# Nanobody variants against a LAGLIDADG domain protein

The target is a homing endonuclease LAGLIDADG domain-containing protein from Candidatus Pacearchaeota.

Target sequence: MKLKPSAKMKRRYLLIRGGKKDIENAILDYIGILGWANSSPYFVGQKGKEWILAVNRKELDRVKASFAVYPEKIEVIKVSGTLRGIK

Starting nanobody, numbered sequentially along the chain: QLQLQESGPGLVKPSETLSLTCTVSGGSISSGGYLWGWIRQPPGKGLEWIGDIFYGYFADYNPSLENRVTISVDTSKNQFSLKLSSVTAADTAVYYCARFDLYEDFSLEDAVRGQGTLVTVSS

Modelled complex:
């Protein structure tokens, strides 16, 4: 199978300390199913207790807001425009 | 033992597209925790990051090149590729394919890479 990345959506990558379910629920609770589809969140990987999440650049602020208002602690440690930079 | 091997033409005419393929053996491009990409070293200069791709989902490119560069993956052949369009003499360099550690590798010099292939842009 040949895979080519899409150039039509620009992404941001977040390094997040928190539970995976908490992160998913925070986004769904705050911006709903349409917001989930628009943000297109993808868990790239995990380092220790921190997750790397890719989201649509246009939805970054809403995703961060969802973490800020969620009852369980979700901490955004770093944001980067490249996966290489999220370290 | 992980090995990366560059292949492609060593001579490209100005305004044409430079096209290289990296064949990976002893490991899988689909493995988590790694980025797969390209770096180059023009004569007398340091290493320059061109771009990388995560499993064929997310590609990131050097902003100075992003309008001319595409990196693609063929998972069935365990290969990834570089296309750099509209080349000039400034694109003459040794090109390396490389594996970057997503979490731990901070230096281009520390990347696992192939032997390199010289590509000359000349009439």
């Amino acid at each position: 199978m040949k895979l080519k990345p899409s150039a039509k959506m620009k992404r941001r990558y977040l390094l997040i300390r928190g539970g995976k379910k908490d992160i998913e629920n925070a986004i769904l609770d705050y911006i709903g199913i349409l917001g989930w589809a628009n943000s297109s969140p993808y868990f790239v990987g995990q380092k220790g207790k921190e997750w790397i999440l890719a989201v649509n650049r246009k939805e970054l602020d809403r995703v961060k807001a969802s973490f800020a208002v969620y009852p369980e602690k979700i901490e955004v440690i770093k944001v980067s425009g490249t996966l290489r930079g999220i370290k | 033992q992980l090995q990366l091997q560059e292949s492609g033409p060593g001579l490209v005419k100005p305004s044409e597209t430079l096209s290289l393929t990296c064949t990976v053996s002893g490991g899988s491009i689909s493995s988590g925790g790694y980025l797969w990409g390209w770096i180059r070293q023009p004569p007398g200069k340091g290493l320059e990051w061109i771009g990388d791709i995560f499993y064929g989902y997310f590609a990131d490119y050097n902003p100075s090149l992003e309008n001319r560069v595409t990196i693609s993956v063929d998972t069935s052949k365990n290969q990834f590729s570089l296309k750099l369009s509209s080349v000039t003499a400034a694109d003459t360099a040794v090109y390396y394919c490389a594996r970057f550690d997503l979490y731990e590798d901070f230096s281009l010099e520390d990347a696992v890479r192939g032997q390199g292939t010289l590509v000359t842009v000349s009439s």

Every structure and outcome here comes from computational prediction, not from an assay.

## Asp60 to Lys

Problem: The binder's Asp60, in CDR2, touches target Tyr13 and Thr82 and hydrogen-bonds to the backbone of target Leu83. Judge the Asp60 to Lys variant: does predicted binding drop?

Solution: Yes, it drops sharply, so the starting design remains the incumbent. The variant cannot be placed reliably on the target. Leu83 begins a helix, where exposed backbone NH groups probably favor a hydrogen-bond acceptor like aspartate.

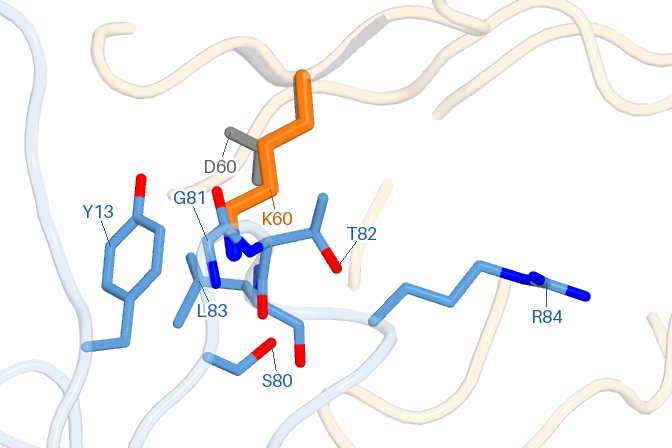
Asp60 to Lys, overlaid on the earlier pose near target Tyr13, Thr82 and Leu83, with the old side chain gray, the new one orange and target residues blue. In every panel, a dashed line is a polar contact in that particular model; a bond that most other predictions lack is treated as absent in the text.

## Tyr103 to Asn

Problem: Tyr103, in CDR3, lies against target Gln46, Lys47 and Ile52. Which better describes the Tyr103 to Asn variant: a stronger predicted binder than the incumbent, or a weaker one?

Solution: A weaker one, with an uncertain binding position. Asparagine is probably too small and polar to cover these strand residues as a ring does.

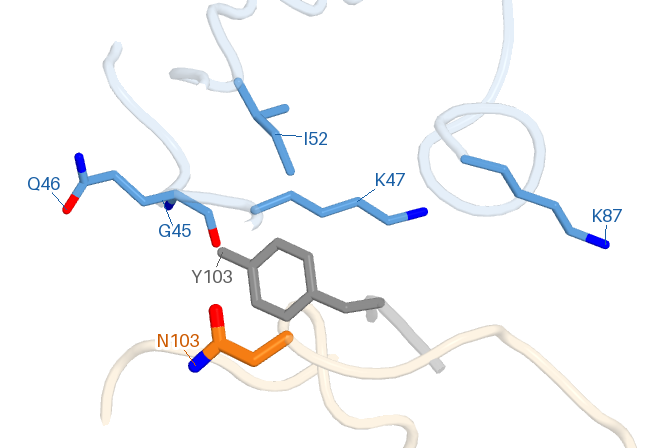
Tyr103 to Asn, with target Gln46, Lys47 and Ile52.

## Leu35 to Glu

Problem: Leu35, in CDR1, rests on the target's helical Leu83 and Arg84. Describe the change in predicted affinity resulting from Leu35 to Glu.

Solution: Predicted affinity falls, and no dependable pose emerges. Placing a charge against target Leu83 may cost more than any attraction to Arg84 repays.

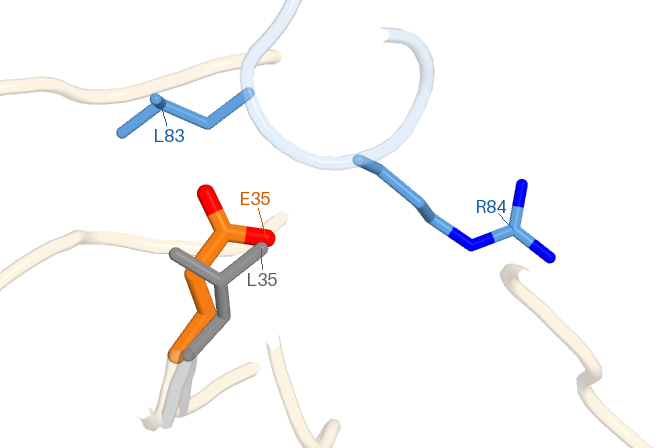
Leu35 to Glu, overlaid on the earlier pose beside target Leu83 and Arg84.

## Tyr57 to Phe

Problem: Tyr57, in CDR2, contacts target Tyr42. Would ordering Tyr57 to Phe give me a better binder than I have now?

Solution: No, an equivalent one is predicted, so the incumbent stays. Phenylalanine keeps the contact with target Tyr42, suggesting that the hydroxyl adds little.

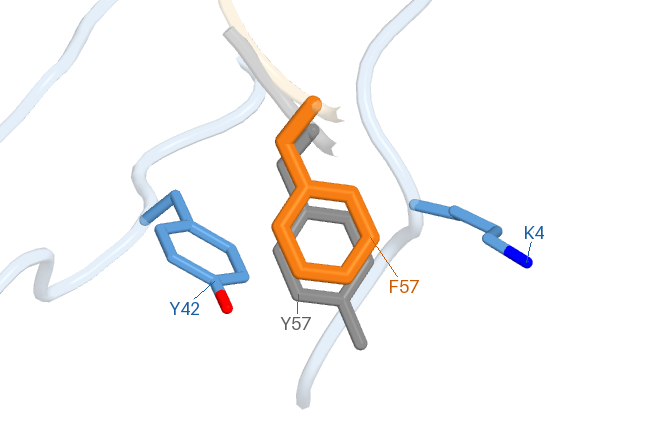
Tyr57 to Phe, with target Lys4 and Tyr42.

## Tyr103 to Trp

Problem: The binder's Tyr103 covers target Gln46, Lys47 and Ile52. Could you check whether Tyr103 to Trp gives the target a stronger partner than the incumbent?

Solution: Yes, a stronger predicted partner, which becomes the incumbent. Tryptophan keeps those contacts and also reaches target Leu15 and Gly45, so its larger ring probably covers the strands more fully. The gain comes even though binder Ile53, Val73 and Asp74 lose their respective contacts with target Pro5, Leu3 and Lys2.

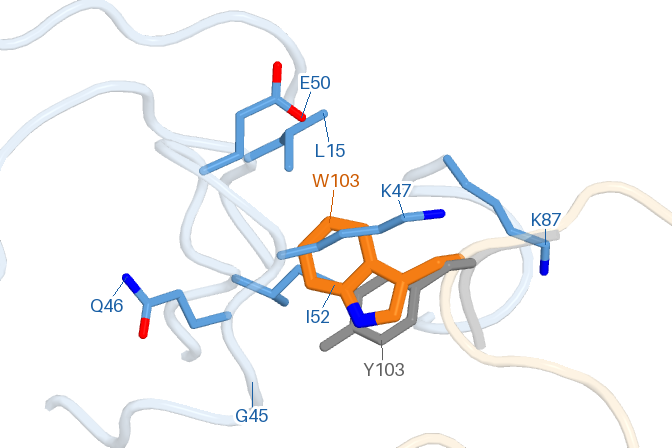
Tyr103 to Trp, with target Leu15, Gly45, Gln46, Lys47 and Ile52.

## Tyr57 to His and Asp101 to Arg

Problem: The binder's Tyr57 touches target Tyr42, while Asp101, in CDR3, makes a backbone hydrogen bond to target Lys87. Judge the variant with Tyr57 to His and Asp101 to Arg: does predicted binding drop?

Solution: Yes, it drops. His57 touches and hydrogen-bonds to target Tyr42, but Arg101 finds no lasting partner. Binder Phe58 loses target Val44 and Leu83, and binder Glu104 loses its salt bridge to target Lys47. Arginine may be repelled by the nearby lysines, though neither change is tested alone.

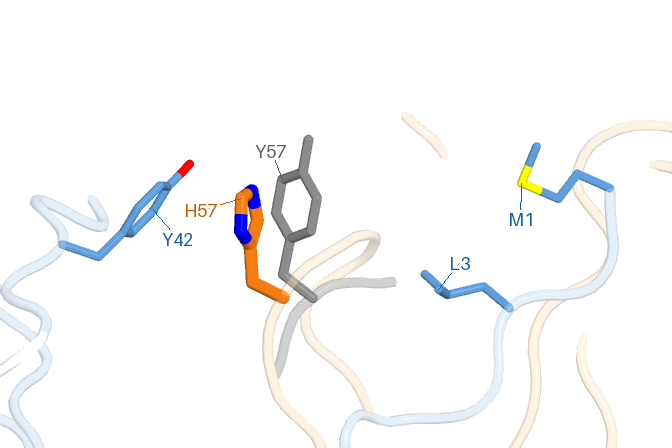
Tyr57 to His, with target Met1, Leu3 and Tyr42.

## Tyr57 to Leu and Phe106 to Asp

Problem: The binder's Tyr57 meets target Tyr42, whereas Phe106, in CDR3, has no consistent contact. Which better describes the variant with Tyr57 to Leu and Phe106 to Asp: a stronger predicted binder than the incumbent, or a weaker one?

Solution: A stronger one, and both changes carry forward. Leu57 still meets target Tyr42, and Asp106 gains a backbone hydrogen bond to target Arg84. A small polar residue may suit that basic neighborhood better than phenylalanine, but the credit cannot be assigned to either change.

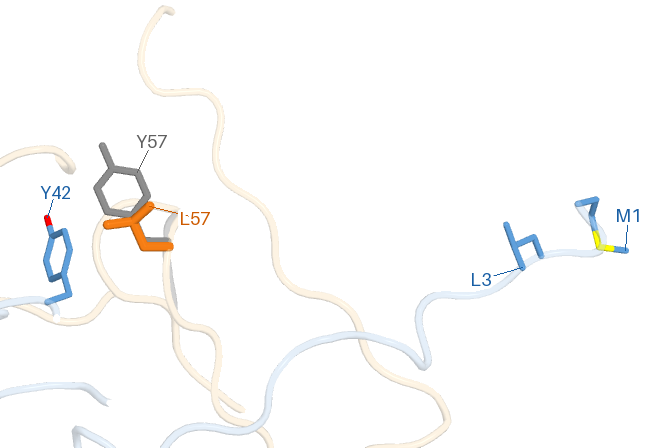
Tyr57 to Leu, with target Met1, Leu3 and Tyr42.

## Asp60 to Leu

Problem: The incumbent's Asp60 touches target Thr82 and hydrogen-bonds to the backbone of target Leu83. Describe the change in predicted affinity resulting from Asp60 to Leu.

Solution: Predicted affinity falls steeply, and the binder's placement becomes unreliable. Leucine resembles aspartate in shape but its side chain cannot hydrogen-bond, which points to polar chemistry as the requirement here.

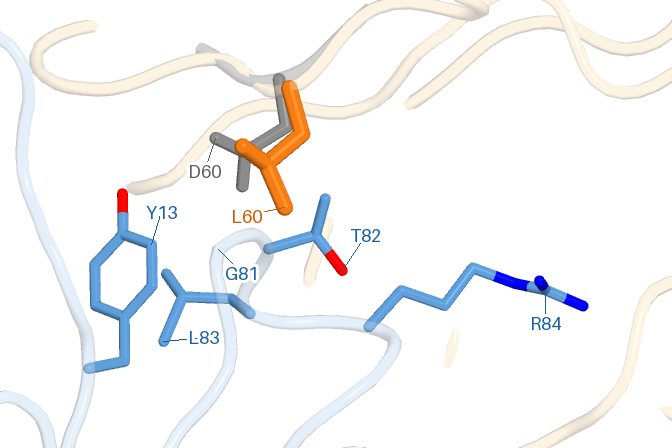
Asp60 to Leu, overlaid on the earlier pose near target Tyr13, Thr82 and Leu83.

## Leu102 to Pro and Trp103 to Phe

Problem: In CDR3, Leu102 nestles against target Val44, Ile52 and Leu83, while Trp103 spans target Leu15, Gly45, Gln46, Lys47, Glu50 and Ile52. Would ordering Leu102 to Pro with Trp103 to Phe give me a better binder?

Solution: No, a far worse one is predicted. Pro102 only grazes target Leu83, Arg84, Ile86 and Lys87, and Phe103 retains just Gln46, Lys47 and Ile52. Binder Thr70 picks up target Lys4, but binder Phe58 and Asp101 lose target Leu83 and Lys87, respectively. Together the changes probably strip away too much hydrophobic contact.

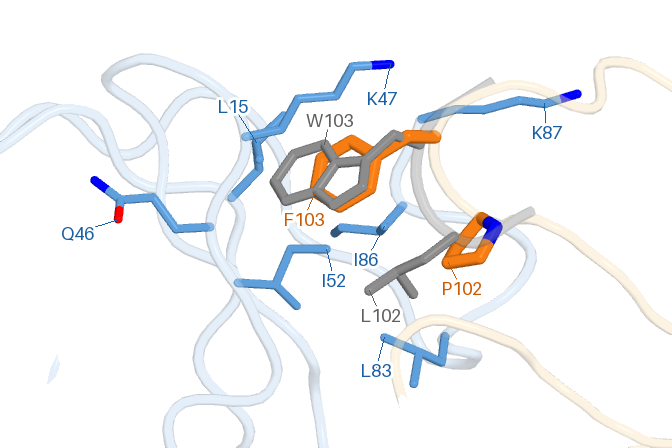
Leu102 to Pro and Trp103 to Phe, with target Leu15, Lys47, Ile52 and Leu83.

## Glu104 to Asp

Problem: Glu104, in CDR3, forms a salt bridge with target Lys47. Could you check whether Glu104 to Asp gives the target a stronger partner than the incumbent?

Solution: No, an equivalent one is expected, and Glu104 stays. The shorter aspartate loses the salt bridge and makes a backbone hydrogen bond to target Lys87, so that particular bridge seems dispensable.

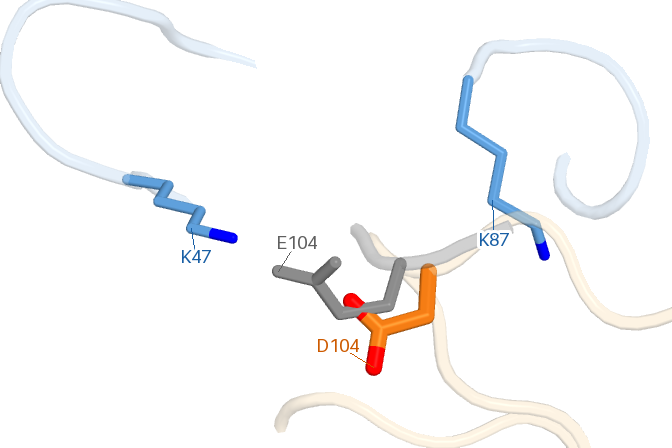
Glu104 to Asp, with target Lys47 and Lys87.

## Tyr55 to Lys

Problem: Tyr55, in CDR2, makes no persistent contact with the target. Judge the Tyr55 to Lys variant: does predicted binding drop?

Solution: No, it climbs, and Lys55 joins the incumbent. The lysine only brushes target Tyr42, so the contacts do not explain the gain.

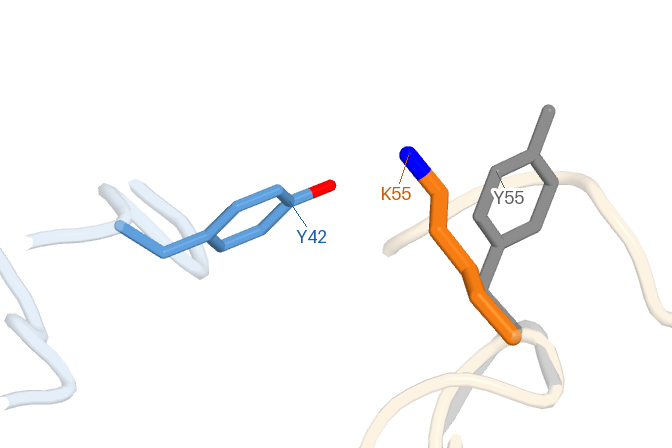
Tyr55 to Lys, with target Tyr42.

## Leu35 to Trp

Problem: The binder's Leu35 sits against target Leu83 and Arg84. Which better describes the Leu35 to Trp variant: a stronger predicted binder than the incumbent, or a weaker one?

Solution: A much weaker one, without a trustworthy pose. Tryptophan is hydrophobic too, but probably too bulky for the space beside the target helix.

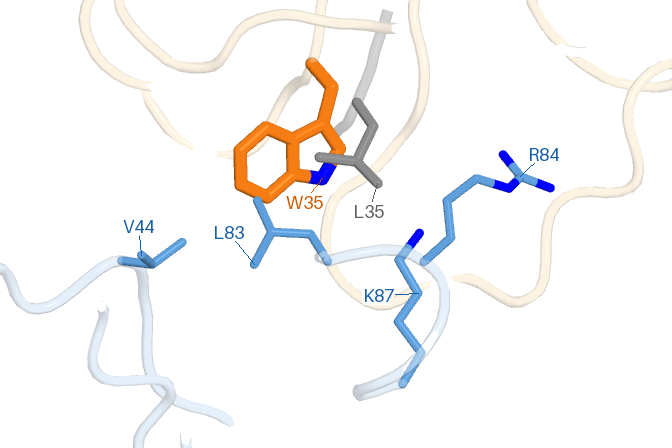
Leu35 to Trp, with target Val44, Leu83, Arg84 and Lys87.

## Leu35 to Glu in the current incumbent

Problem: The binder's Leu35 still contacts target Leu83 and Arg84. Describe the change in predicted affinity resulting from Leu35 to Glu in this background.

Solution: Predicted affinity falls. Glu35 touches target Leu83 and forms a salt bridge with target Lys87, but binder Phe58 loses Leu83 and binder Asp106 loses its bond to target Arg84. The new charge pair apparently cannot make up for poorer packing around the helix.

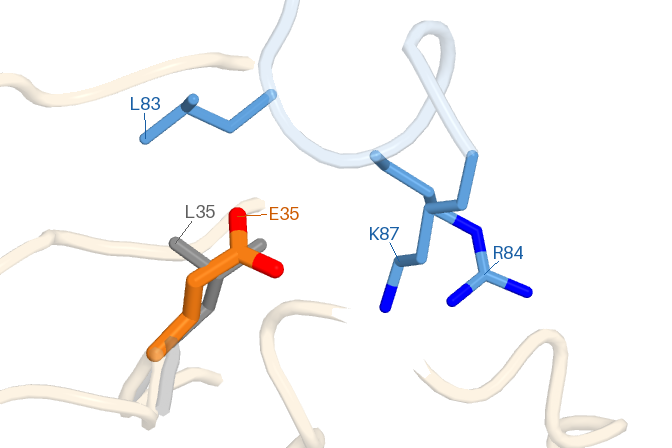
Leu35 to Glu, with target Leu83, Arg84 and Lys87.

## Asp106 to Ser

Problem: The binder's Asp106 makes a backbone hydrogen bond to target Arg84. Would ordering Asp106 to Ser give me a better binder than I have now?

Solution: No, it is modelled as equivalent, and Asp106 stays. Serine only skims target Arg84 and Lys87, suggesting that neither the negative charge nor that hydrogen bond is essential.

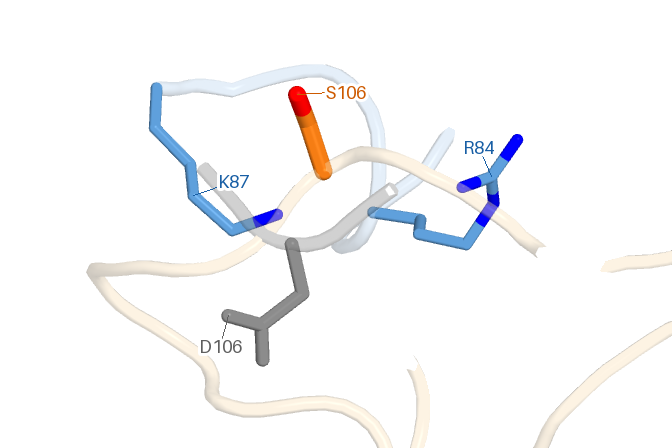
Asp106 to Ser, with target Arg84 and Lys87.

## Phe58 to Asp

Problem: Phe58, in CDR2, lies among target Arg11, Tyr13, Tyr42, Val44, Ala54 and Leu83. Could you check whether Phe58 to Asp gives the target a stronger partner than the incumbent?

Solution: No, a far weaker one is predicted. Asp58 touches target Lys8 and forms a salt bridge with target Arg11, which binder Leu57 now also contacts. The ring's other contacts vanish, and binder Leu102 loses target Leu83. A small charged group is probably a poor filler for this largely hydrophobic patch.

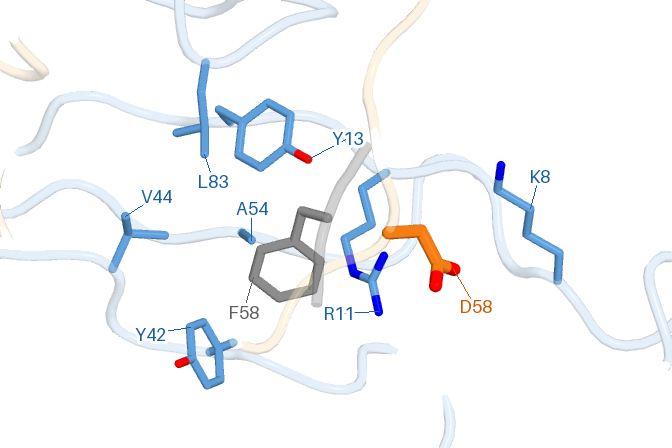
Phe58 to Asp, with target Lys8, Arg11, Tyr13, Tyr42, Val44 and Leu83.

## Asp60 to Val

Problem: The incumbent's Asp60 touches target Tyr13 and Thr82 and hydrogen-bonds to both Tyr13 and the Leu83 backbone. Judge the Asp60 to Val variant: does predicted binding drop?

Solution: Yes, it drops heavily, leaving the pose in doubt. Like lysine and leucine, valine has no side-chain hydrogen-bond acceptor, the likely shared reason for these losses.

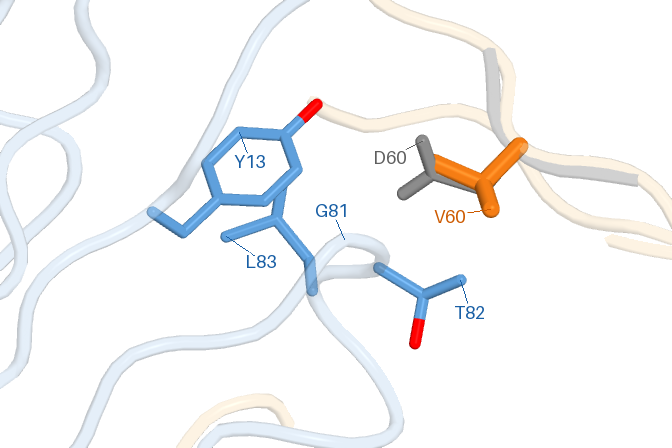
Asp60 to Val, overlaid on the earlier pose near target Tyr13, Thr82 and Leu83.

## Leu102 to Pro

Problem: The binder's Leu102 contacts target Val44, Ile52 and Leu83. Which better describes Leu102 to Pro on its own: a stronger predicted binder than the incumbent, or a weaker one?

Solution: A weaker one. Proline makes only glancing contact with target Leu83, Ile86 and Lys87, while binder Phe58 and Asp106 lose target Leu83 and Arg84, respectively. Proline is thus costly even with Trp103 present, probably because it lacks leucine's reach and constrains the loop.

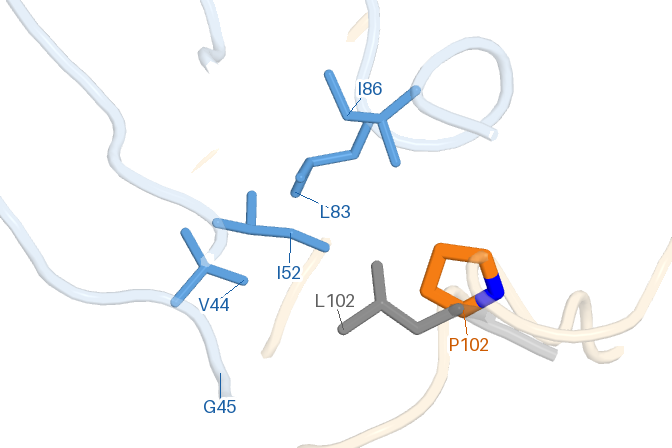
Leu102 to Pro, with target Val44, Ile52 and Leu83.

## Asp101 to Trp and Glu104 to Gln

Problem: The binder's Asp101 and Glu104 both make backbone hydrogen bonds to target Lys87, and Glu104 also forms a salt bridge with target Lys47. Describe the change in predicted affinity resulting from Asp101 to Trp with Glu104 to Gln.

Solution: Predicted affinity falls. Trp101 merely brushes target Lys47, and Gln104 keeps the backbone bond without the salt bridge. Binder Phe54 and Lys55 gain contacts with target Tyr42, but binder Phe58 loses target Leu83. Removing both acids near the target's lysines may be responsible, though tryptophan's bulk could also matter.

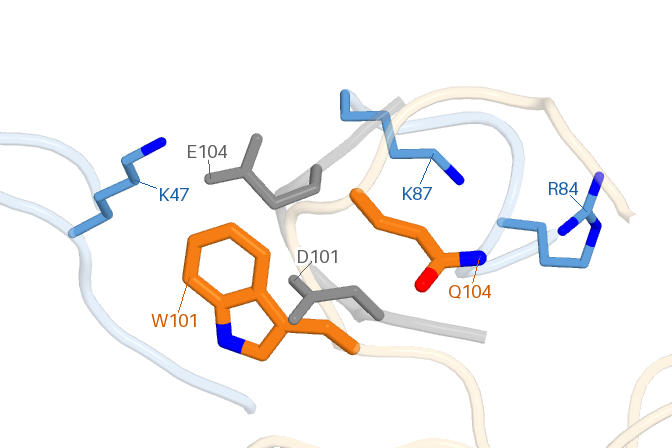
Asp101 to Trp and Glu104 to Gln, with target Lys47, Arg84 and Lys87.

## Phe54 to Leu

Problem: Phe54, in CDR2, presses against target Val44 and Leu83. Would ordering Phe54 to Leu give me a better binder than I have now?

Solution: No, a worse one is predicted. Leucine keeps both contacts, but binder Leu102 loses target Val44. The larger ring may help hold this hydrophobic cluster together.

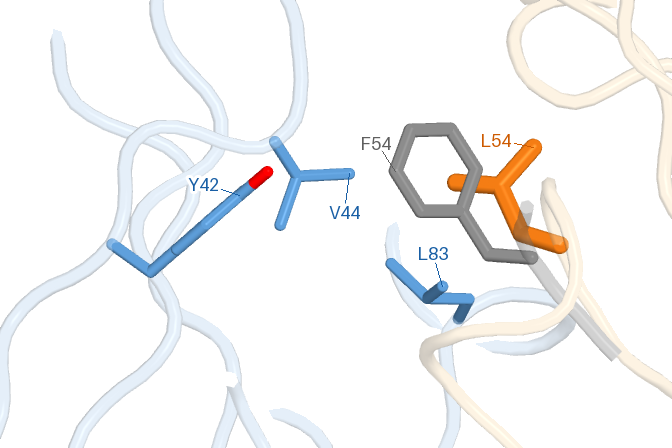
Phe54 to Leu, with target Tyr42, Val44 and Leu83.

## What this target wants from a binder

The best design carries Tyr55 to Lys, Tyr57 to Leu, Tyr103 to Trp and Phe106 to Asp. It is predicted to bind far better than the start, and its interface is modelled with moderate confidence.

Final sequence: QLQLQESGPGLVKPSETLSLTCTVSGGSISSGGYLWGWIRQPPGKGLEWIGDIFKGLFADYNPSLENRVTISVDTSKNQFSLKLSSVTAADTAVYYCARFDLWEDDSLEDAVRGQGTLVTVSS

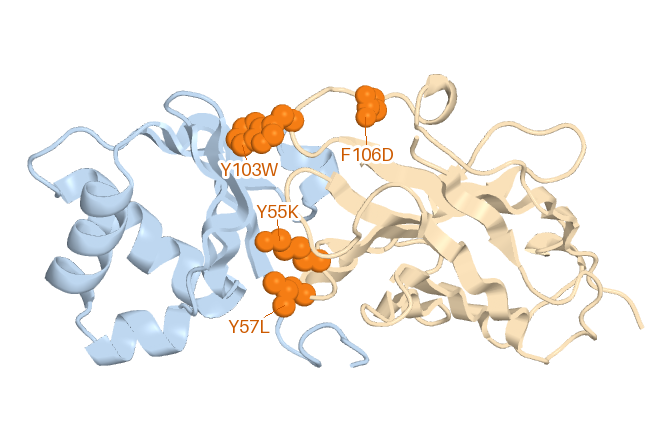
The whole final complex, with the target pale blue, the binder pale orange and side chains that differ from the start as orange spheres.

The predictions favor a hydrophobic core around target Val44, Ile52 and Leu83. On the binder, that means aromatic rings at 54 and 58, leucines at 35 and 102, and a broad tryptophan at 103 to cover the target's strands. Beside this core they strongly favor Asp60, which hydrogen-bonds to target Tyr13 and the Leu83 backbone.

The binder's other positions appear more forgiving. Position 57 accepts tyrosine, phenylalanine or leucine, 104 either acid, and 106 aspartate or serine. Lysine is preferred to tyrosine at 55 for no evident structural reason. Keeping CDR3 acidic near target Lys47 and Lys87 looks helpful, although that evidence comes from paired changes.

The predictions disfavor a basic or hydrophobic residue at 60, bulk or negative charge at 35, proline at 102, and smaller side chains at 54 and 103. They also argue against trading hydrophobic contact for a salt bridge, an exchange that lowers computed affinity at both 35 and 58.